# Nanobody substitutions against a VapC family toxin

An arginine stood on a loop of the target, a bacterial VapC family toxin from a type II toxin-antitoxin system, placing a positive charge beside a patch of phenylalanines. A nanobody was designed against this site and then varied. All structures and binding changes described here came from computation, and none was measured.

Target sequence: MRKVLIDTNMYSAFKRGNKDIVSAFQHIDYIGINIVVLAELYAGFKGSKKENSNRIELESFINSPRVHFINNDMDTADFYAQIFNSLKKKGTPIPTNDIWIAASALQNGLALFTLDKHFQYVDGLILK

Starting nanobody: EVQLVESGGGLVQAGGSLRLSCVASGITLGKYANAWYRQPPGNERDWVATIRRDRTYYADSVKGRFTVSRDNAKNTLYLQMNSLEPEDTATYYCWDYGEFIWGQGTLVTVSS

The predicted pose of the binder on its target:
Amino acid sequence: MRKVLIDTNMYSAFKRGNKDIVSAFQHIDYIGINIVVLAELYAGFKGSKKENSNRIELESFINSPRVHFINNDMDTADFYAQIFNSLKKKGTPIPTNDIWIAASALQNGLALFTLDKHFQYVDGLILK
Amino acid sequence: EVQLVESGGGLVQAGGSLRLSCVASGITLGKYANAWYRQPPGNERDWVATIRRDRTYYADSVKGRFTVSRDNAKNTLYLQMNSLEPEDTATYYCWDYGEFIWGQGTLVTVSS
């Protein structure tokens, strides 16, 4: 059965009702969402006229049976450092928050379900 | 087969009331959040109301006029819509967070 971590753009596409993404989520047993993704979503909600509705929708999503919140810890930081140095050696930097998301995926043995191609540079990361 | 089937839509005069129903089959409502969304003609789908356990939440545009409820014995989600305005004209959809399933929708038209 499929287990994935999602990034911010994947959540947003699901929320907008993209039919292919909603269908994919229906067939995934485990959907992880990391604290960094929550931070990005909350930042986008602030100052929006829809902040209240956006928070209720996200809370409802996180409380869904297949969705699991994933925090960072000391081990996440070690994965971050490994990815950071690997990308530096390759000359293929990615945004800092994306390194945290990739670190979470590696730490938890999850494939990353994302619309962003720059994750392809992260060694050992399986992309859905 | 898993389905959500909305009903109760129709044409109503401004200021009127309608009650929408969403009957679930193949799944059991009530364990996770259920929601109503609406799609006005030519526009994106908008959140209307959510019920989760004993708590209910509403979009600002409908707060005080609409009430979401759930009857677990009948496996049915309801939306009571009072003081309807032409801006409430939309196709209304039932949504289940347990299985990530949409209903087919029921059309509400509010005339002046």
């Amino acid at each position: 059965m499929r287990k994935v971590l999602i990034d911010t753009n994947m959540y947003s596409a699901f929320k907008r009702g993209n039919k292919d993404i909603v269908s994919a989520f229906q067939h995934i047993d485990y959907i992880g969402i990391n604290i960094v993704v929550l931070a990005e979503l909350y930042a986008g909600f602030k100052g929006s006229k829809k902040e209240n509705s956006n928070r209720i929708e996200l809370e409802s999503f996180i409380n869904s049976p297949r969705v699991h919140f994933i925090n960072n810890d000391m081990d996440t930081a070690d994965f971050y450092a490994q990815i950071f140095n690997s990308l530096k050696k390759k000359g293929t930097p990615i945004p800092t928050n994306d390194i945290w998301i990739a670190a979470s995926a590696l730490q938890n043995g999850l494939a990353l379900f994302t619309l962003d191609k720059h994750f392809q540079y992260v060694d050992g990361l399986i992309l859905k | 087969e898993v389905q959500l089937v909305e009903s109760g839509g129709g044409l109503v005069q401004a200021g009127g009331s309608l009650r929408l129903s969403c009957v679930a089959s193949g799944i059991t409502l009530g364990k996770y959040a259920n929601a109503w969304y609406r799609q006005p003609p030519g526009n994106e789908r908008d959140w209307v109301a959510t019920i989760r356990r004993d708590r209910t939440y509403y979009a600002d545009s409908v707060k005080g006029r609409f009430t979401v409820s759930r009857d677990n014995a009948k496996n049915t989600l309801y939306l009571q819509m009072n003081s309807l305005e032409p801006e409430d004209t939309a196709t209304y959809y039932c949504w289940d967070y347990g299985e990530f399933i949409w209903g087919q929708g029921t059309l509400v038209t509010v005339s002046s």

Positions were numbered sequentially along each chain, without an antibody numbering scheme. The arginine was the target's R66, and it formed a salt bridge with E99 in the binder's CDR3. Next door, binder F100 lay against target F14, F25 and F61, while binder R52 paired with target E59 on a helix. Each candidate was made from the best design so far, the parent, and compared with it.

## The aromatic side chains of CDR3 and CDR1

The first candidate combined T to V at position 50, W to R at 95, Y to R at 97 and F to L at 100. Put simply, these substitutions were predicted to make the binder stick far less tightly. No reliable pose emerged. In the parent, binder W95 had rested on target F14 and V22, and binder Y97 on target S60 and F61. Two arginines probably suited that greasy surface poorly, although the loss could not be assigned to any one substitution.

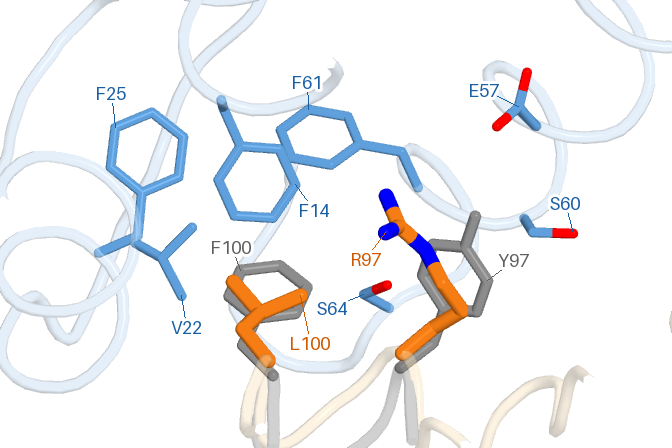
F to L at 100 and Y to R at 97, laid onto the parent's pose near target F14, F25 and F61, with old side chains gray, new ones orange and target residues blue. The close-ups each come from a single predicted structure, whose polar contacts are dashed; the text follows the consensus of the predictions, so the two can differ.

Introduced together, R to Q at position 52, D to T at 54, Y to W at 97 and F to W at 100 were a predicted setback for binding. Both tryptophans reached further: binder W97 added target F14, and binder W100 added target I31 and V67. However, binder Q52 could not keep the salt bridge to target E59, and binder E99 lost its bridge to target R66. Binder W95 also left target F14, while position 54 had no lasting contact in either form. The lost charge pairs may have outweighed the extra packing. The starting design remained the parent.

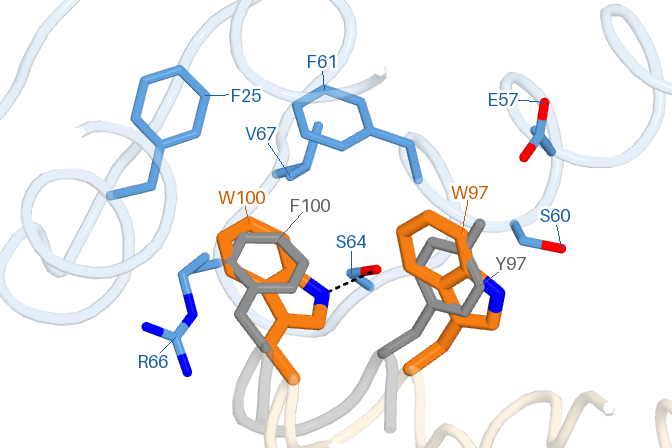
F to W at 100 and Y to W at 97, with target F25, F61, R66 and V67.

When Y to L at position 32 and R to K at 55 were applied, binding was expected to weaken sharply. The candidate found no dependable pose. Binder Y32, in CDR1, had lain against target S64 and P65, whereas binder R55 had made no consistent contact. Loss of a flat ring beside the proline was the likelier cause, though it was not tested alone.

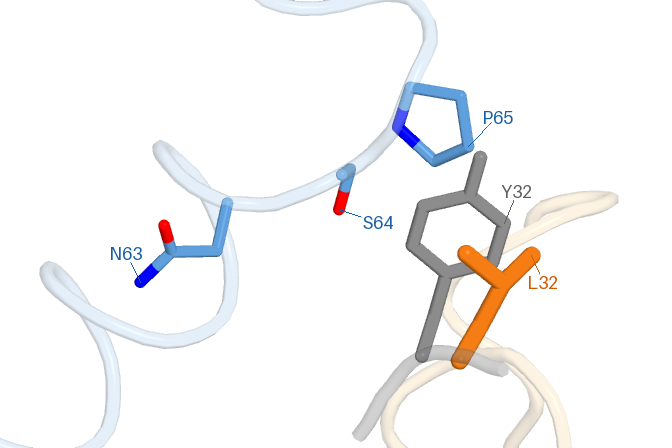
Y to L at 32, beside target N63, S64 and P65.

## CDR2 and the target helix

The next candidate carried T to H at position 50 and Y to L at 57. Binding-wise, it was predicted to be improved. Binder T50 had only grazed target I56 and S60, but the longer histidine packed against I56 and hydrogen-bonded to S60. Binder L57 kept the tyrosine's contact with target I56, a natural pairing of aliphatic side chains. Elsewhere, binder R52 gained target N63 and binder F100 gained target V67. The two substitutions shared the credit, and this candidate became the parent.

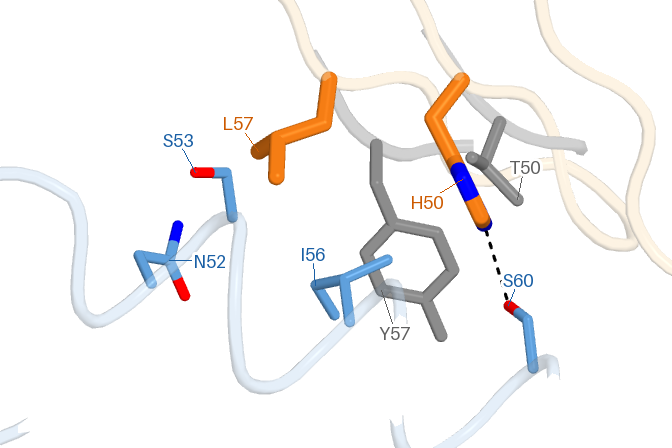
T to H at 50 and Y to L at 57, with target S53, I56 and S60.

## The CDR3 tip and the R66 loop

With G to D at position 98, predicted binding trailed far behind the parent's. The glycine had brushed target P65 and R66, and the aspartate variant had no convincing pose. An acid near an arginine might have looked attractive, but this one also sat next to binder E99, where like charges could repel. The contacts did not settle the cause.

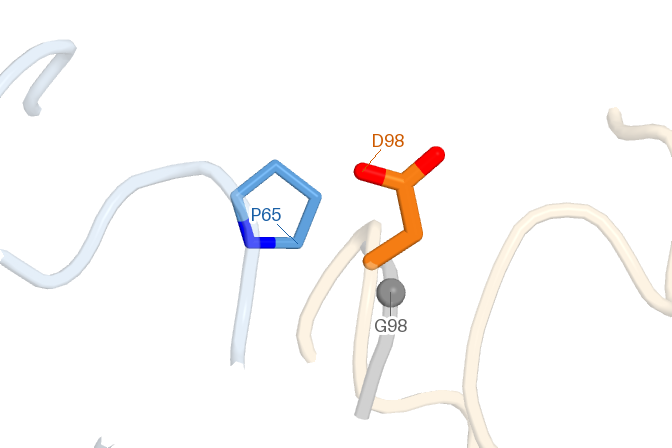
G to D at 98, next to target P65.

In short, G to W at the same position was predicted to loosen the binder's hold greatly. The indole did pack against target P65, but over in CDR2, binder R52 lost both its salt bridge to target E59 and its contact with target N63. Making room for so large a ring may have shifted the binder, so that a local gain cost more elsewhere.

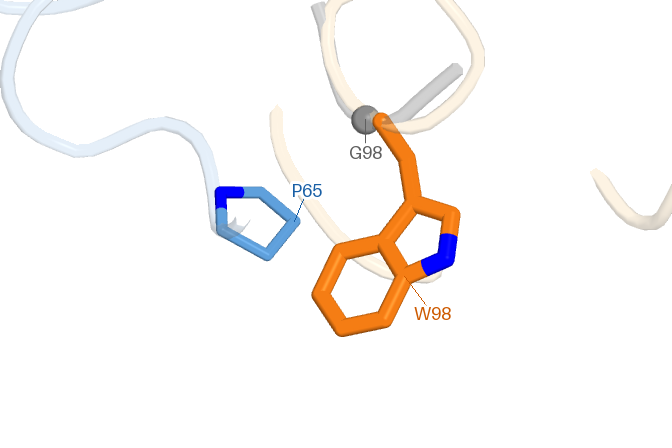
G to W at 98, with target P65.

In this parent, E to K at position 99 was a major setback for modelled binding. The salt bridge to target R66 disappeared, leaving binder K99 with a backbone hydrogen bond to that residue. Reversing the charge put two positive side chains close together, which probably explained the loss.

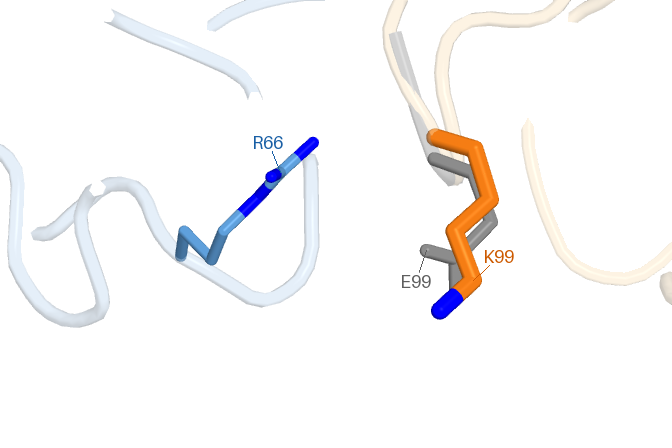
E to K at 99, beside target R66.

Once F to I at position 100 was applied, the hold on the target was expected to become much weaker. No trustworthy pose remained. Binder F100 had fitted among target F14, F25, F61, S64, R66 and V67, with a backbone hydrogen bond to target Q26. Isoleucine is hydrophobic too, but it is shorter and branches near the backbone, so this pocket seemed to need the right shape as well as a greasy side chain.

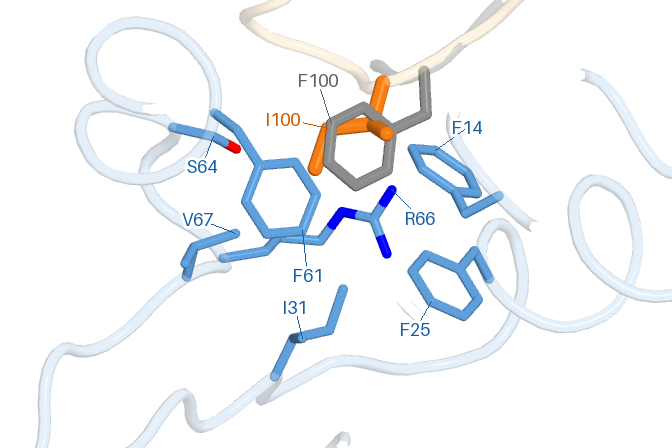
F to I at 100, among target F14, F25, F61 and V67.

For binding, the variant with R to P at position 55 and E to T at 99 was computed to be severely impaired. Binder T99 only skimmed target Q26 and R66, with no charge to offer the arginine. Binder P55 gave up a faint contact with target I56, and nearby binder R52 lost its bridge to target E59. The proline may have distorted CDR2, so either substitution could have contributed.

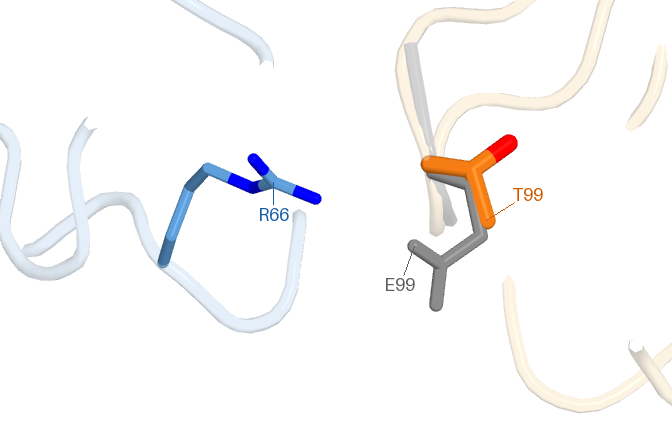
E to T at 99, next to target R66.

Predicted binding by the variant with G to L at position 98 and E to T at 99 fell far short of the parent's. It could not be placed on the target with confidence. The pair added hydrophobic bulk near target P65 and removed the acidic partner of target R66, and either might have unsettled the loop.

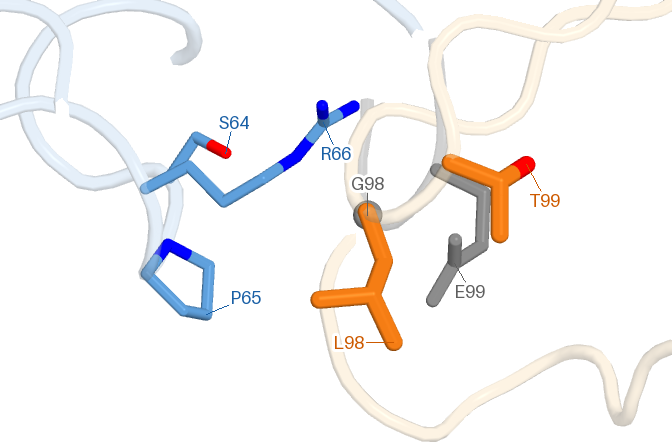
G to L at 98 and E to T at 99, with target S64, P65 and R66.

Simply stated, G to R at position 98 with F to Y at 100 was predicted to make the binder cling much less tightly. Again the pose was uncertain. Binder R98 would have brought a positive charge near target R66, and binder Y100 a hydroxyl into a largely nonpolar pocket. Both were plausible liabilities, and the parent stayed as it was.

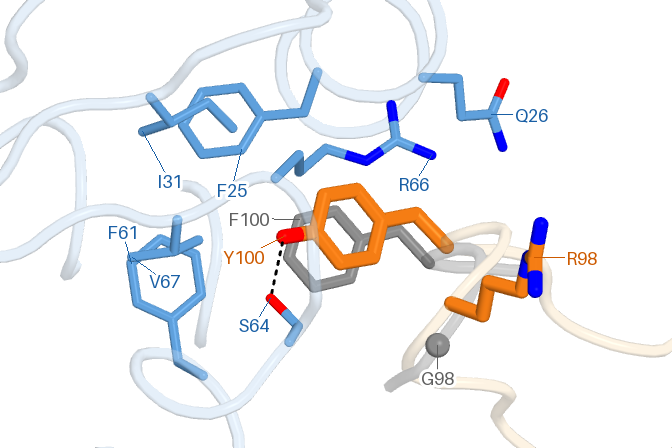
F to Y at 100 and G to R at 98, with target F25, F61 and R66.

## The rings around F14 and S64

Brought in together, Y to N at position 32 and W to V at 95 were a large predicted setback. Binder N32 kept target P65 but lost S64, and binder V95 no longer reached target F14. New contacts appeared, from binder F100 to target I31, binder I101 to target Q26 and binder W102 to target V22. They apparently could not make up for two missing rings.

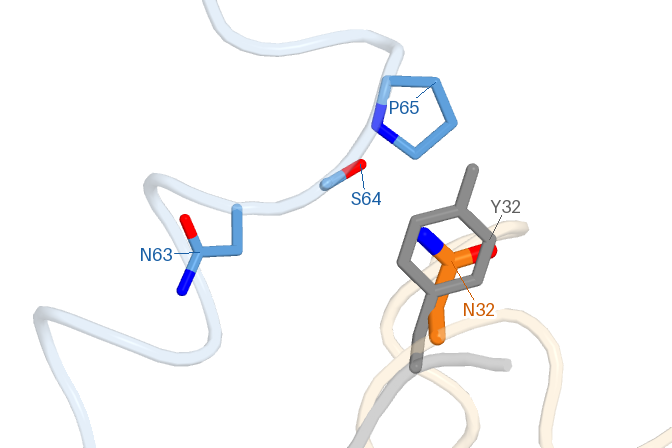
Y to N at 32, beside target N63, S64 and P65.

When Y to W at position 97 was applied alone, binding was expected to strengthen. Binder W97 kept the packing on target S60 and F61 and the backbone hydrogen bond to target S64, and it extended to target F14 and E57. The broader ring probably covered this surface better, even though binder H50 lost its hydrogen bond to target S60. The same substitution had been part of the second candidate, where its companions may have masked its value. This candidate became the parent.

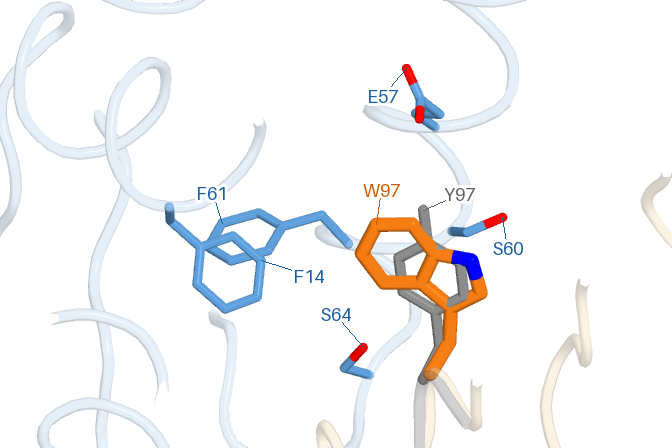
Y to W at 97, with target F14, E57, S60, F61 and S64.

## Across the binding loops

Another candidate joined T to S at position 28, H back to T at 50, G to N at 98 and E to D at 99. In terms of predicted binding, it was improved. Binder N98 packed against target P65 and made a backbone hydrogen bond to target R66, so position 98 could accept a side chain after all. The shorter binder D99 lost the salt bridge and only lightly touched target Q26 and R66, but it preserved a negative charge nearby.

Binder T50 gave up the histidine's packing on target I56, and binder L57 also left that residue, while binder W47 picked it up. Binder Y32 gained a hydrogen bond to the backbone of target S60, and position 28 stayed out of steady contact. A small, neutral amide may have suited position 98, but no substitution was isolated. All four were carried into the new parent.

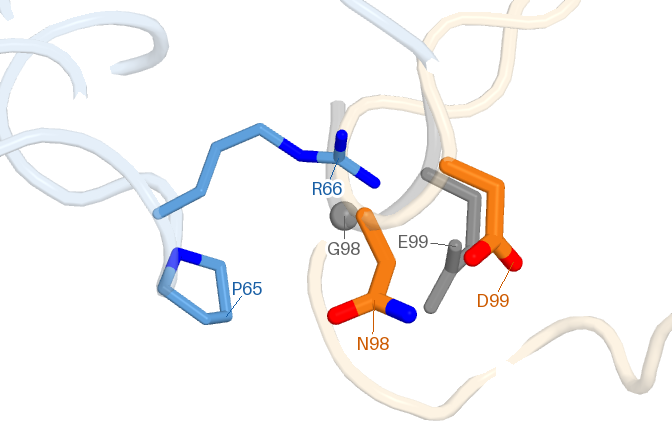
G to N at 98 and E to D at 99, with target P65 and R66.

With Y to Q at position 32, R to Y at 52, D to S at 99 and F to K at 100, modelled binding lagged far behind the parent's. No credible pose was found. The substitutions removed the ring beside target P65, the partner of target E59 and the acid near target R66, and they offered a lysine to the phenylalanine pocket. Any of these could have been costly.

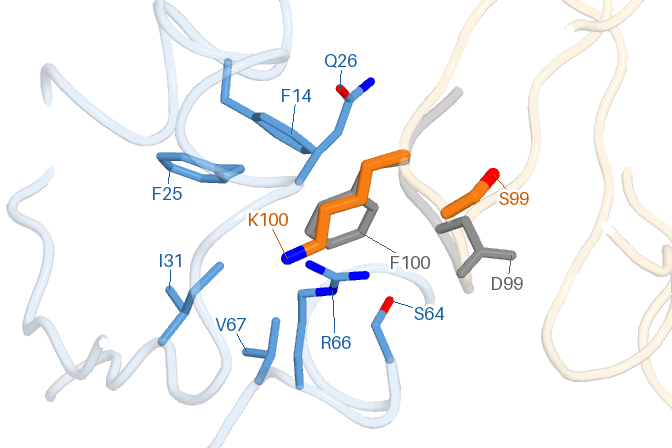
F to K at 100 and D to S at 99, laid onto the parent's pose near target F14, F25 and R66.

Put plainly, W to H at position 97 with F to N at 100 was predicted to leave the binder far less firmly attached. This candidate also lacked a reliable pose. Both original rings had pressed against target F61, and their smaller, more polar replacements probably left that hydrophobic surface poorly covered.

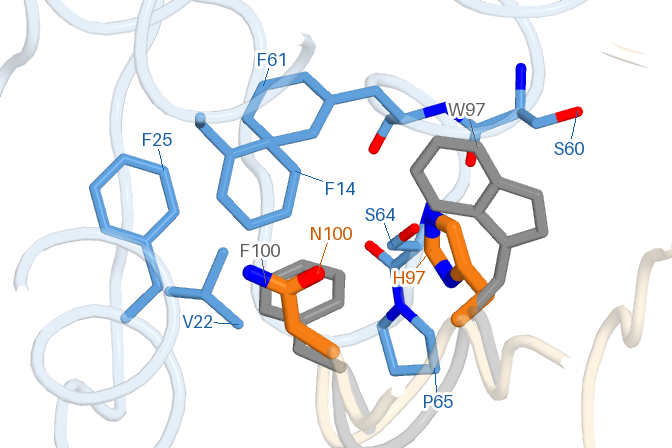
F to N at 100 and W to H at 97, laid onto the parent's pose near target F14, F25 and F61.

## What the target wanted from a binder

The best design was the fourteenth candidate, with a confidently modelled interface and predicted binding far better than at the start. It differed from the starting nanobody by T to S at position 28, Y to L at 57, Y to W at 97, G to N at 98 and E to D at 99.

Final nanobody: EVQLVESGGGLVQAGGSLRLSCVASGISLGKYANAWYRQPPGNERDWVATIRRDRTLYADSVKGRFTVSRDNAKNTLYLQMNSLEPEDTATYYCWDWNDFIWGQGTLVTVSS

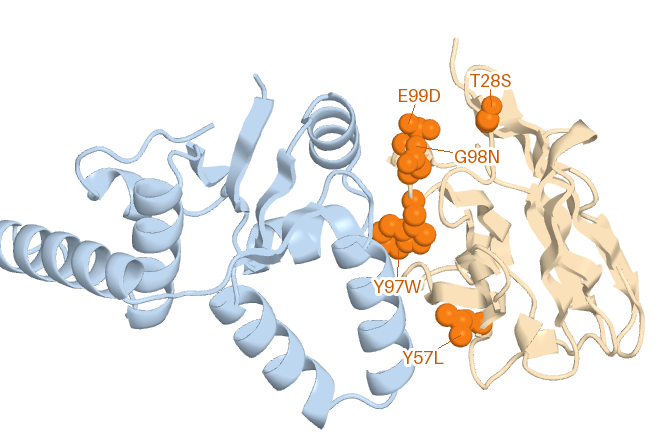
The whole final complex, with the target pale blue, the binder pale orange and the side chains that differ from the start as orange spheres.

The predictions favored an aromatic core in CDR3. Binder F100 filled the pocket formed by target F14, F25 and F61, and no candidate that replaced it matched its parent. Tryptophan outdid tyrosine at position 97, over target S60 and F61. Binder W95 on target F14 and V22, and binder Y32 along target N63 to P65, also seemed worth keeping, although they were only changed alongside other positions.

Around that core, the predictions favored complementary charges: binder R52 for target E59, and an acid at position 99 near target R66, even without a direct salt bridge. Position 98 did best with glycine or, alongside D99, asparagine. The unchanged framework added support, with binder Y37 hydrogen-bonded to target E57, binder D46 paired with target K50 and binder W47 against target S53 and I56.

The changes to avoid, on these predictions, were smaller or polar replacements for the core rings, bulky or charged side chains at position 98, a positive charge facing target R66, and extra packing gained at the expense of the bridge to target E59.